Scientist: A tyrosine on one of the target's strands has several binder side chains gathered around it. The target is barstar, the barnase inhibitor, from Butyrivibrio, and the binder is a nanobody.

Target sequence: MEKVFYIDLSGIKSKEEFHNALERELPLPEYYGGNLDALYDVLTDVSDEWNIIFYNSSDLKLGMEKYFSSFEKLCRNVTRENECVRIRIYP

Starting nanobody: ELQLVESGGGLVQAGGSLTVSCAASGRTSSIYAIGWSRQAPGKERELVAVIVNGDVKLYADTVKGRFTISRDNAKNTLYLQMNSLKPEDTAMYYCAAQLGRKHYEQYWGQGTQVTVSG

Predicted structure:
């Protein structure tokens, strides 16, 4: 059974705020390291069907362009490696 | 409990328009997100459009500018107005809803078929 997660990215101005939002909305392990490598490890280990929908991403993209680019690349890599996880990012 | 019943599907020619509807009953005041997904034969199901938290409307890139999602609260009915239809829009269209922000399981309708010819 598919689980759907809607994650609002508005108002995020730092890496710390970004990962705090993820920790609030996703059932991440308590040992989650709060970085993109940790996020990749968690998402590639998911065995349930997850559909993750990020939205209101425009301000994050503009304010943290390089980090956002790395995040997008991570999402593409996760969905290629783990067919259980789908990710869509909306502006 | 929430129940979703789609209607309004049918055969339409390319370039045409069609509105599909989803009647919601039960715990409709608890809906956090409600929207449309579609699945064509041999393809994965994809989110088409959704209303999140009663406010934010999200559209798949493939339908943006052509499709409009709306909700009539008085009738507890969700609509998808589809304009400038293309053969690749042919699919079974499903209404889906999520009760509460932390209740990740979806309630699904039975679907309504939309077929675009030409």
């Amino acid at each position: 059974m598919e689980k759907v997660f809607y994650i609002d990215l508005s108002g995020i101005k730092s890496k710390e705020e970004f990962h705090n939002a993820l920790e609030r909305e996703l059932p991440l392990p308590e040992y989650y390291g709060g970085n993109l490598d940790a996020l990749y490890d968690v998402l590639t280990d998911v065995s349930d069907e997850w559909n993750i929908i990020f939205y209101n991403s425009s301000d994050l993209k503009l304010g943290m362009e390089k980090y956002f680019s790395s995040f997008e690349k991570l999402c593409r890599n996760v969905t290629r490696e783990n067919e259980c996880v789908r990710i869509r990012i909306y502006p | 409990e929430l129940q979703l019943v789609e209607s309004g599907g049918g055969l339409v020619q390319a370039g045409g328009s069609l509105t599909v509807s989803c009647a919601a009953s039960g715990r409709t005041s608890s809906i956090y997100a409600i929207g449309w997904s579609r699945q064509a034969p041999g393809k994965e199901r994809e989110l088409v459009a959704v209303i999140v938290n009663g406010d934010v409307k999200l559209y798949a890139d493939t339908v943006k500018g052509r499709f409009t999602i709306s909700r009539d609260n008085a009738k507890n009915t969700l609509y998808l107005q589809m304009n400038s239809l293309k053969p690749e829009d042919t699919a079974m269209y499903y209404c889906a809803a999520q009760l509460g922000r932390k209740h990740y399981e979806q309630y699904w309708g039975q679907g309504t078929q939309v077929t675009v010819s030409g």

Colleague: That is target Tyr6, numbering sequentially along each chain, with no antibody scheme. Binder Tyr32, Ala33, Val50, Val52 and Gln98 rest against it. CDR2 also covers target Tyr55 and Tyr90, while CDR3 reaches target Arg24 and Glu25. All structures and binding effects here are computed, not measured.

Scientist: What does His103→Gly/Tyr104→Glu do in CDR3?

Colleague: It comes out ahead in the prediction and becomes the working design. Binder His103 has no stable contact, and glycine only grazes target Lys3, Val4 and Phe5. Glu104 gives up the tyrosine's packing on target Lys3 and Phe5 and its backbone hydrogen bond with Val4. Elsewhere, binder Leu47 now meets target Ile53, the binder's Tyr59 backbone bonds to target Tyr90, and binder Asp61 pairs with target Arg88. A less bulky loop may let the nanobody settle differently, though neither replacement can be credited alone.

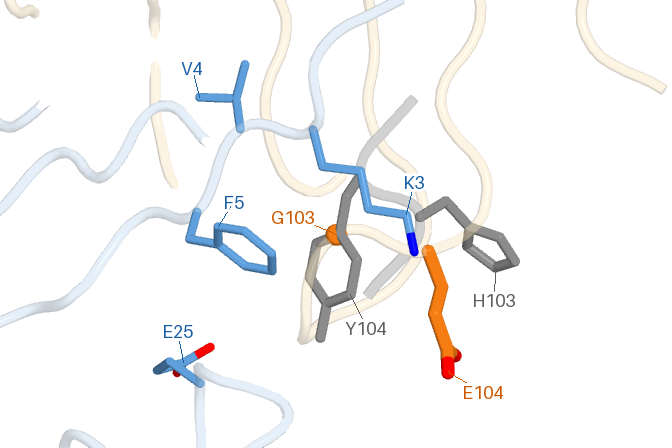
His103→Gly/Tyr104→Glu near target Lys3, Val4 and Phe5, with old side chains gray, new ones orange and target residues blue. Each close-up shows one of several predicted models, with close polar atoms joined by dashes; the discussion ignores those that don't recur across predictions.

Scientist: And Leu58→Tyr/Arg101→Gln?

Colleague: Predicted affinity is far lower. In the working design, CDR2's Leu58 lies against target Tyr55 and Tyr90, and CDR3's Arg101 forms a salt bridge with target Glu25, despite the like charge of Arg24 nearby. Neutral glutamine cannot keep that bridge, but the mutant cannot be placed reliably, so its contacts are unknown.

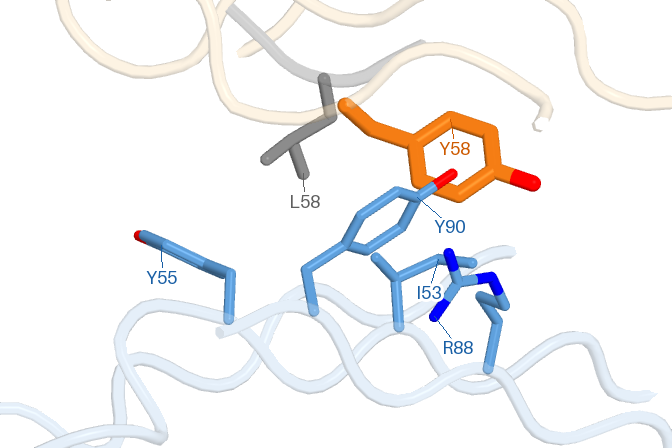
Leu58→Tyr, laid onto the earlier design's pose, beside target Tyr55 and Tyr90.

Scientist: How about Val50→Ile/Arg101→Glu?

Colleague: Computed binding goes down sharply, again without a trustworthy pose. Isoleucine enlarges a CDR2 side chain that touches target Tyr6, and glutamate reverses the charge facing target Glu25. Repulsion is plausible, as is crowding.

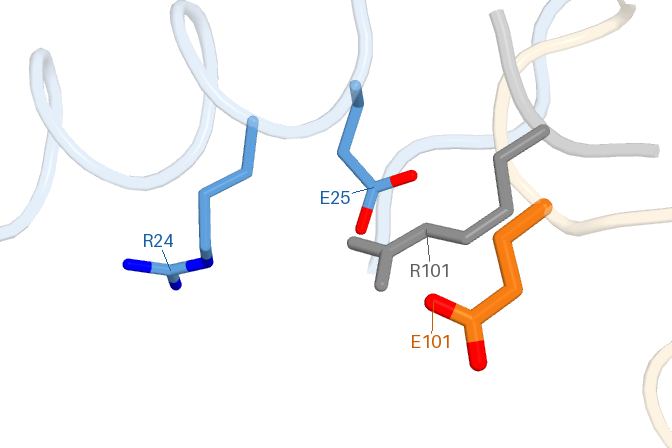
Arg101→Glu with target Arg24 and Glu25.

Scientist: What happens with aromatic rings in CDR3, Gln98→Tyr/Arg101→Trp?

Colleague: That is a much poorer predicted binder. Binder Gln98 normally leans on target Tyr6, but where the new rings would lie is uncertain. Added bulk and the missing positive charge near target Glu25 could both matter.

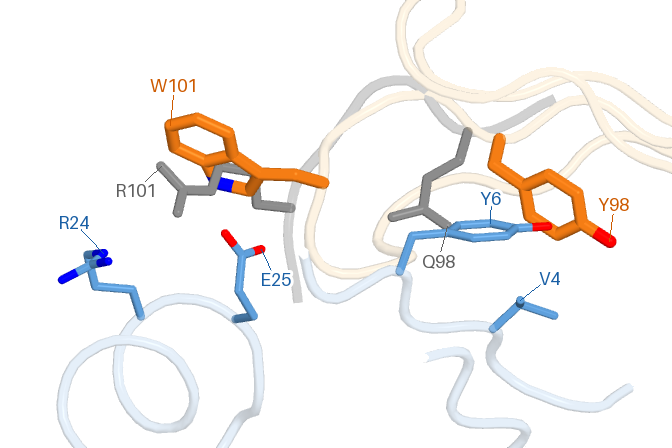
Gln98→Tyr/Arg101→Trp with target Val4, Tyr6, Arg24 and Glu25.

Scientist: And Leu58→Tyr/Tyr59→Glu, both in CDR2?

Colleague: It falls far behind in the prediction. Binder Tyr58 covers target Tyr55 and Tyr90 as leucine does, but Glu59 loses the backbone bond to Tyr90. The bridge from binder Asp61 to target Arg88 goes too, as does binder Tyr32's contact with target Tyr6. An extra acid near Asp61 may unsettle this edge, or the larger Tyr58 may displace it.

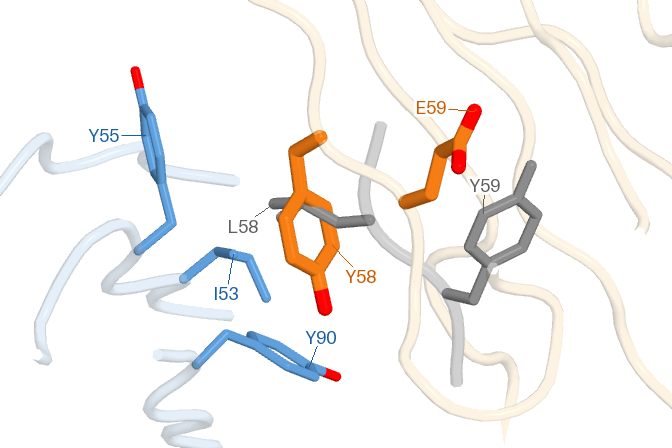
Leu58→Tyr/Tyr59→Glu near target Ile53, Tyr55 and Tyr90.

Scientist: What about Arg101→Trp/Lys102→Ser?

Colleague: The pair is expected to hurt badly. Tryptophan rests on target Glu25 without a salt bridge. CDR3's Lys102 lies along target Arg24, Glu25, Leu26 and Pro27, whereas the short serine just brushes Phe5 and Glu25. A target helix ends here, and such ends generally suit positive charge, so losing both charge and reach probably matters.

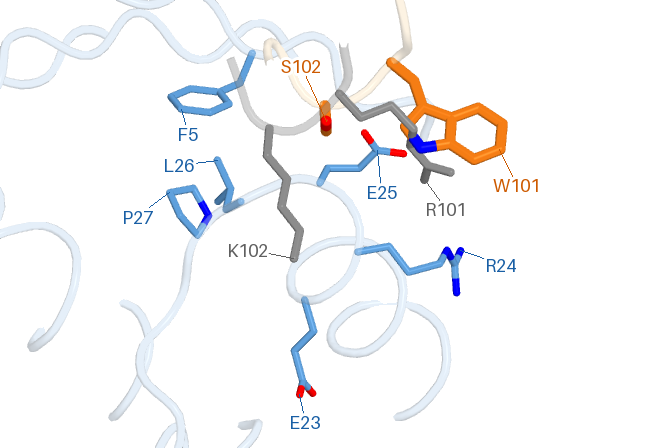
Arg101→Trp/Lys102→Ser beside target Phe5 and Glu23 through Pro27.

Scientist: How does Ala33→Tyr/Gly103→Leu fare?

Colleague: Its predicted affinity is much lower. In CDR1, Tyr33 keeps alanine's contact with target Tyr6, and binder Leu103 now presses on target Lys3, Phe5 and Pro27. However, binder Tyr32 leaves target Tyr6, and binder Gln106 loses a hydrogen bond to the target's Val4 backbone. The larger side chains may gain contact at their neighbours' expense.

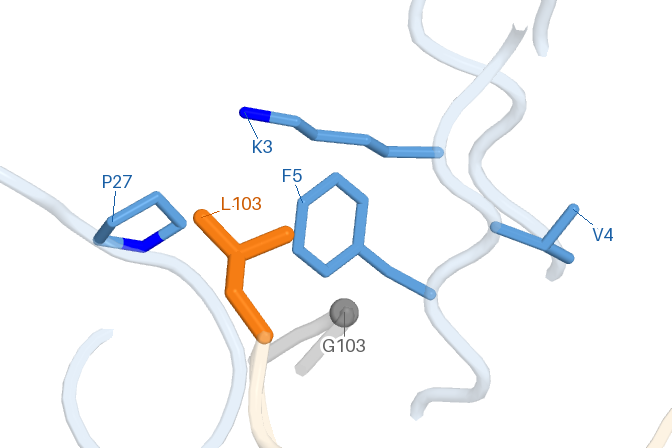
Gly103→Leu among target Lys3, Val4, Phe5 and Pro27.

Scientist: And Tyr59→Trp/Lys102→Met?

Colleague: Computed binding drops steeply. Binder Trp59 preserves the backbone bond to target Tyr90, but Met102 touches only target Arg24, where lysine reaches through to Pro27. Binder Tyr32 also trades target Tyr6 for a hydrogen bond to Tyr55. Methionine is long but uncharged, so length alone may be insufficient, although tryptophan could share the blame.

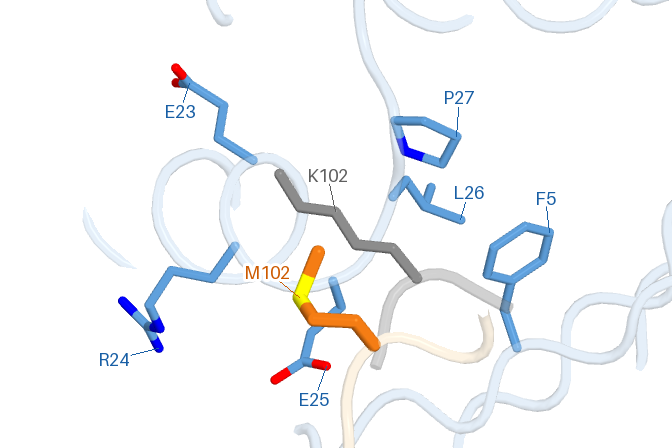
Lys102→Met with target Arg24, Glu25, Leu26 and Pro27.

Scientist: What comes of Val52→Ile/Lys102→Thr?

Colleague: A far poorer predicted binder. CDR2's Ile52 touches target Tyr6 and Tyr55 just as valine does, while Thr102 leaves the helix end and skims target Val4 and Phe5. Binder Glu104 gains a salt bridge with target Lys3, but the polar links to target Tyr90 and Arg88 disappear, suggesting a shift across the interface.

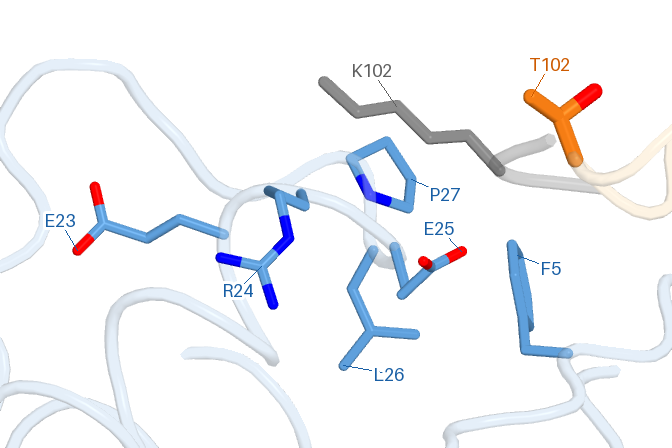
Lys102→Thr near target Phe5 and Glu23 through Pro27.

Scientist: And Ala33→Val/Val56→Thr?

Colleague: Predicted affinity is about the same, so the working design stays. Binder Val33 still meets target Tyr6, though binder Tyr32 loses that contact. In CDR2, Thr56 keeps valine's place against target Tyr55, probably because their shapes are similar.

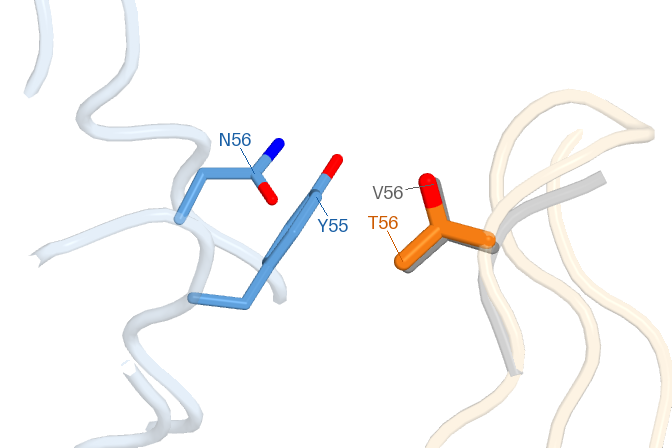
Val56→Thr beside target Tyr55 and Asn56.

Scientist: What about Tyr32→Arg/Tyr59→Leu?

Colleague: Computed binding goes up, and this becomes the working design. In CDR1, Arg32 exchanges tyrosine's packing on target Tyr6 for a salt bridge with Glu25, the acid that binder Arg101 also engages. Binder Leu59 retains the backbone bond to target Tyr90. New hydrogen bonds join binder Asn53 to target Tyr55 and binder Gln98 to the target's Val4 backbone. The added charge pair is a reasonable explanation, but the replacements arrive together.

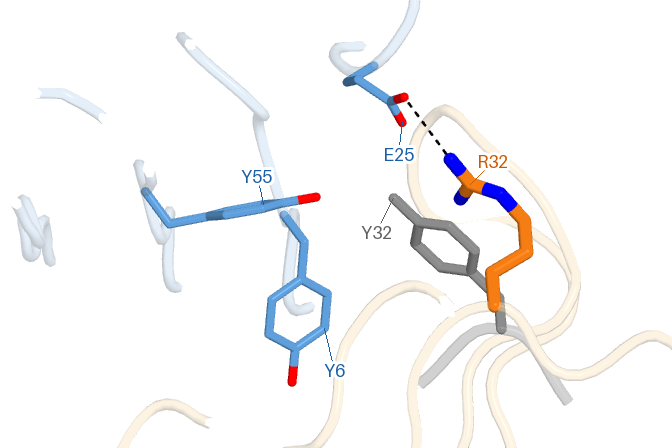
Tyr32→Arg with target Tyr6, Glu25 and Tyr55.

Scientist: From there, what does Leu59→Tyr/Gln98→Asp do?

Colleague: It comes out level in the prediction and is not kept. The restored tyrosine makes the same backbone bond to target Tyr90. The shorter Asp98 loses the bond to target Val4 and hardly reaches Tyr6, so glutamine's contacts seem dispensable, unless the two replacements offset each other.

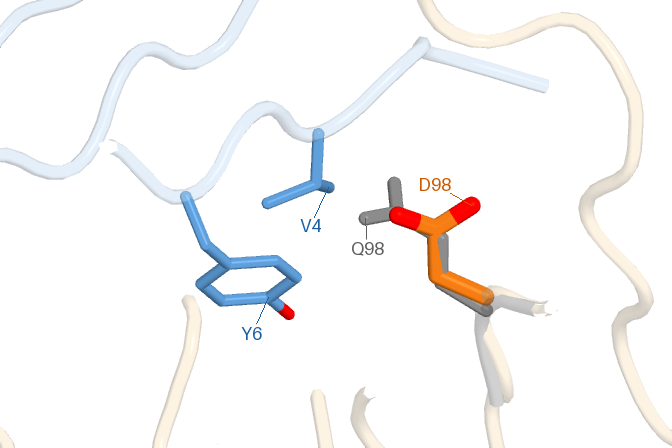
Gln98→Asp near target Val4 and Tyr6.

Scientist: And Leu59→Tyr/Glu104→Thr?

Colleague: Computed binding is essentially unchanged, and the working design stands. Neither glutamate nor threonine at binder position 104 holds on to the target. Position 59 again bonds to target Tyr90 through its backbone, which may explain why leucine and tyrosine both serve.

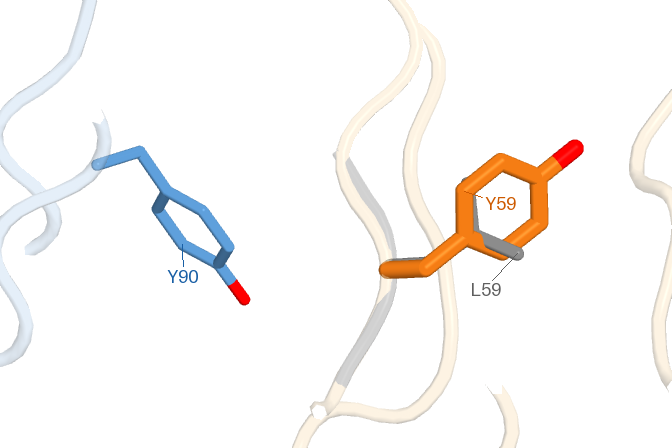
Leu59→Tyr beside target Tyr90.

Scientist: How about Arg101→Tyr/Lys102→Asp?

Colleague: That is expected to hurt greatly. Binder Tyr101 touches target Glu25 but cannot pair with its charge. Asp102 keeps lysine's backbone bond with target Glu25 and its contact with Pro27, while losing the packing along Arg24 to Leu26. Putting an acid near Glu25 probably adds repulsion.

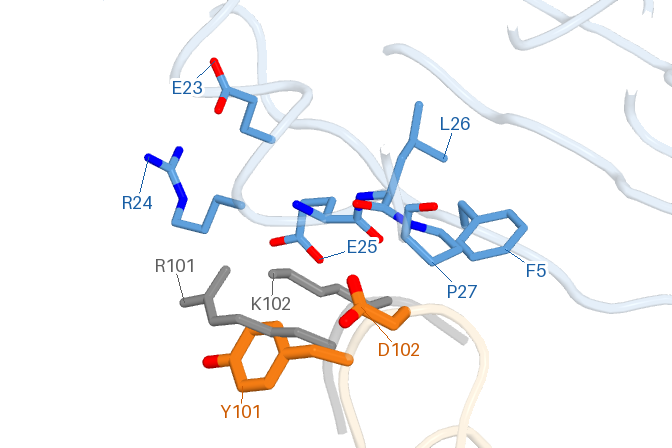
Arg101→Tyr/Lys102→Asp with target Arg24, Glu25, Leu26 and Pro27.

Scientist: And Val56→Tyr/Arg101→Gln?

Colleague: It lands far behind in the prediction. Binder Tyr56 extends beyond target Tyr55 to Asn56 and bonds to the Pro91 backbone, but binder Leu59 loses its bond to target Tyr90. Gln101 offers target Glu25 a neutral hydrogen bond in place of a salt bridge. Either loss could outweigh the new contacts.

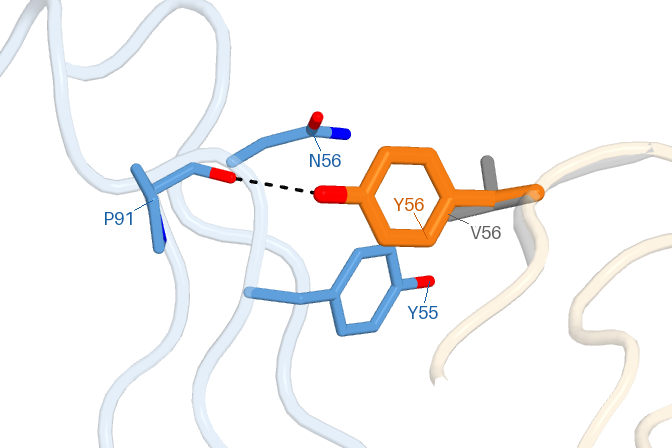
Val56→Tyr near target Tyr55, Asn56 and Pro91.

Scientist: What does Leu59→Arg/Gly103→Asp give?

Colleague: Lower predicted affinity. Binder Arg59 keeps the backbone bond to target Tyr90. Where glycine makes only glancing contact, Asp103 sits against target Lys3, Phe5 and Pro27 and forms a salt bridge with Lys3. These contacts do not explain the decline.

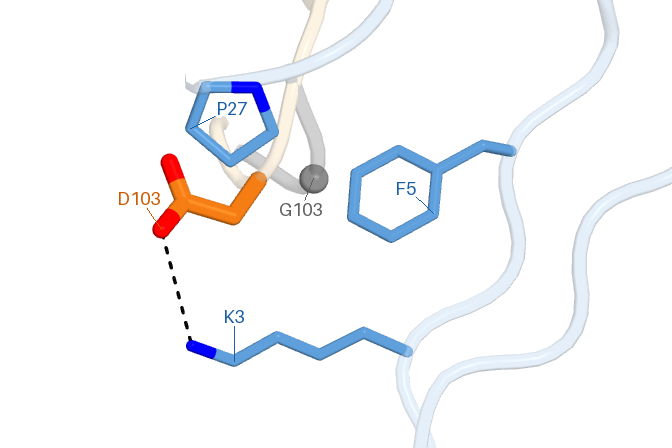
Gly103→Asp among target Lys3, Phe5 and Pro27.

Scientist: And Arg32→Ala/Lys102→Ser?

Colleague: Computed binding goes down a long way. Binder Ala32 loses the bridge to target Glu25. Ser102 touches target Phe5 and hydrogen-bonds to Glu25 and the Tyr6 backbone, but lysine's packing along the helix end is gone. Neutral bonds apparently cannot make up for removing these long, positive side chains.

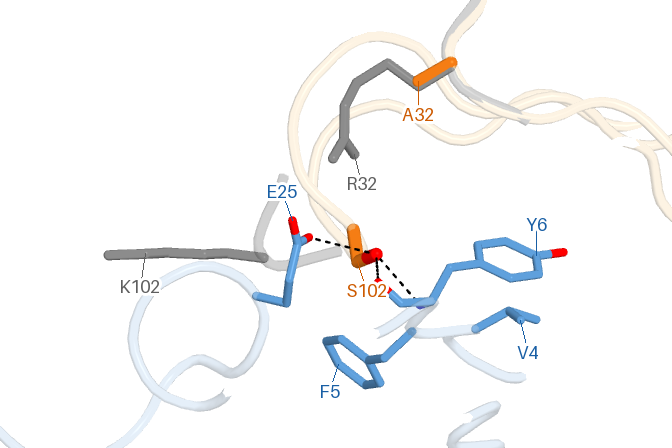
Arg32→Ala/Lys102→Ser, with the old binder laid onto the new pose, near target Phe5, Tyr6 and Glu25.

Scientist: What about Val52→Ile/Gly103→Ala?

Colleague: Predicted affinity holds roughly steady, and neither replacement is kept. Binder Ile52 stays on target Tyr6 and Tyr55, and Ala103 meets target Lys3 and Phe5 more fully than glycine does. Binder Trp108 gains contact with target Glu2, while binder Asn53 loses its bond to target Tyr55. Isoleucine seems tolerated, which points toward threonine as the trouble in Val52→Ile/Lys102→Thr.

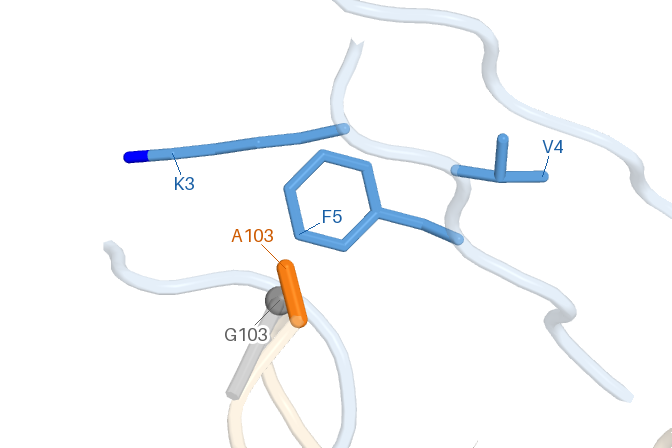
Gly103→Ala beside target Lys3, Val4 and Phe5.

Scientist: Which design is best overall?

Colleague: The one carrying Tyr32→Arg/Tyr59→Leu/His103→Gly/Tyr104→Glu. It is a far better predicted binder than the start, with a confidently modelled interface.

Final nanobody: ELQLVESGGGLVQAGGSLTVSCAASGRTSSIRAIGWSRQAPGKERELVAVIVNGDVKLLADTVKGRFTISRDNAKNTLYLQMNSLKPEDTAMYYCAAQLGRKGEEQYWGQGTQVTVSG

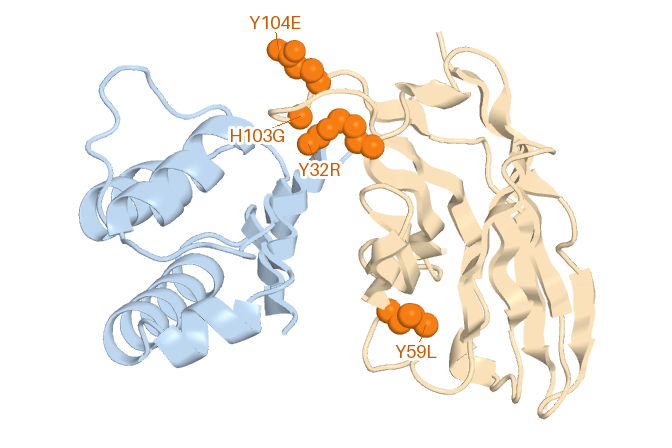
The whole final complex, with the target pale blue, the binder pale orange and side chains that differ from the start as orange spheres.

Scientist: So what does this target want from a binder?

Colleague: Every mutant pairs two replacements, so the lessons for single positions are inferences. The predictions favor long, positive side chains around target Glu25: binder Arg32 and Arg101 for salt bridges, and Lys102 along the helix end. Over target Tyr6, Tyr55 and Tyr90, they favor small to medium, mostly nonpolar side chains at binder positions 33, 50, 52, 56 and 58. They also favor keeping the backbone bond from binder position 59, with leucine or tyrosine there, and the final design pairs framework Glu44 and Asp61 with target Arg86 and Arg88. Glycine or alanine suits binder position 103, while 104 needs no direct contact.

The predictions argue against larger residues at binder position 103, tyrosine at 33, 56 or 58, and an acid at 59. Most consistently, they argue against replacing Arg101 or Lys102: every mutant that does so has far lower predicted affinity, even when it gains new contacts.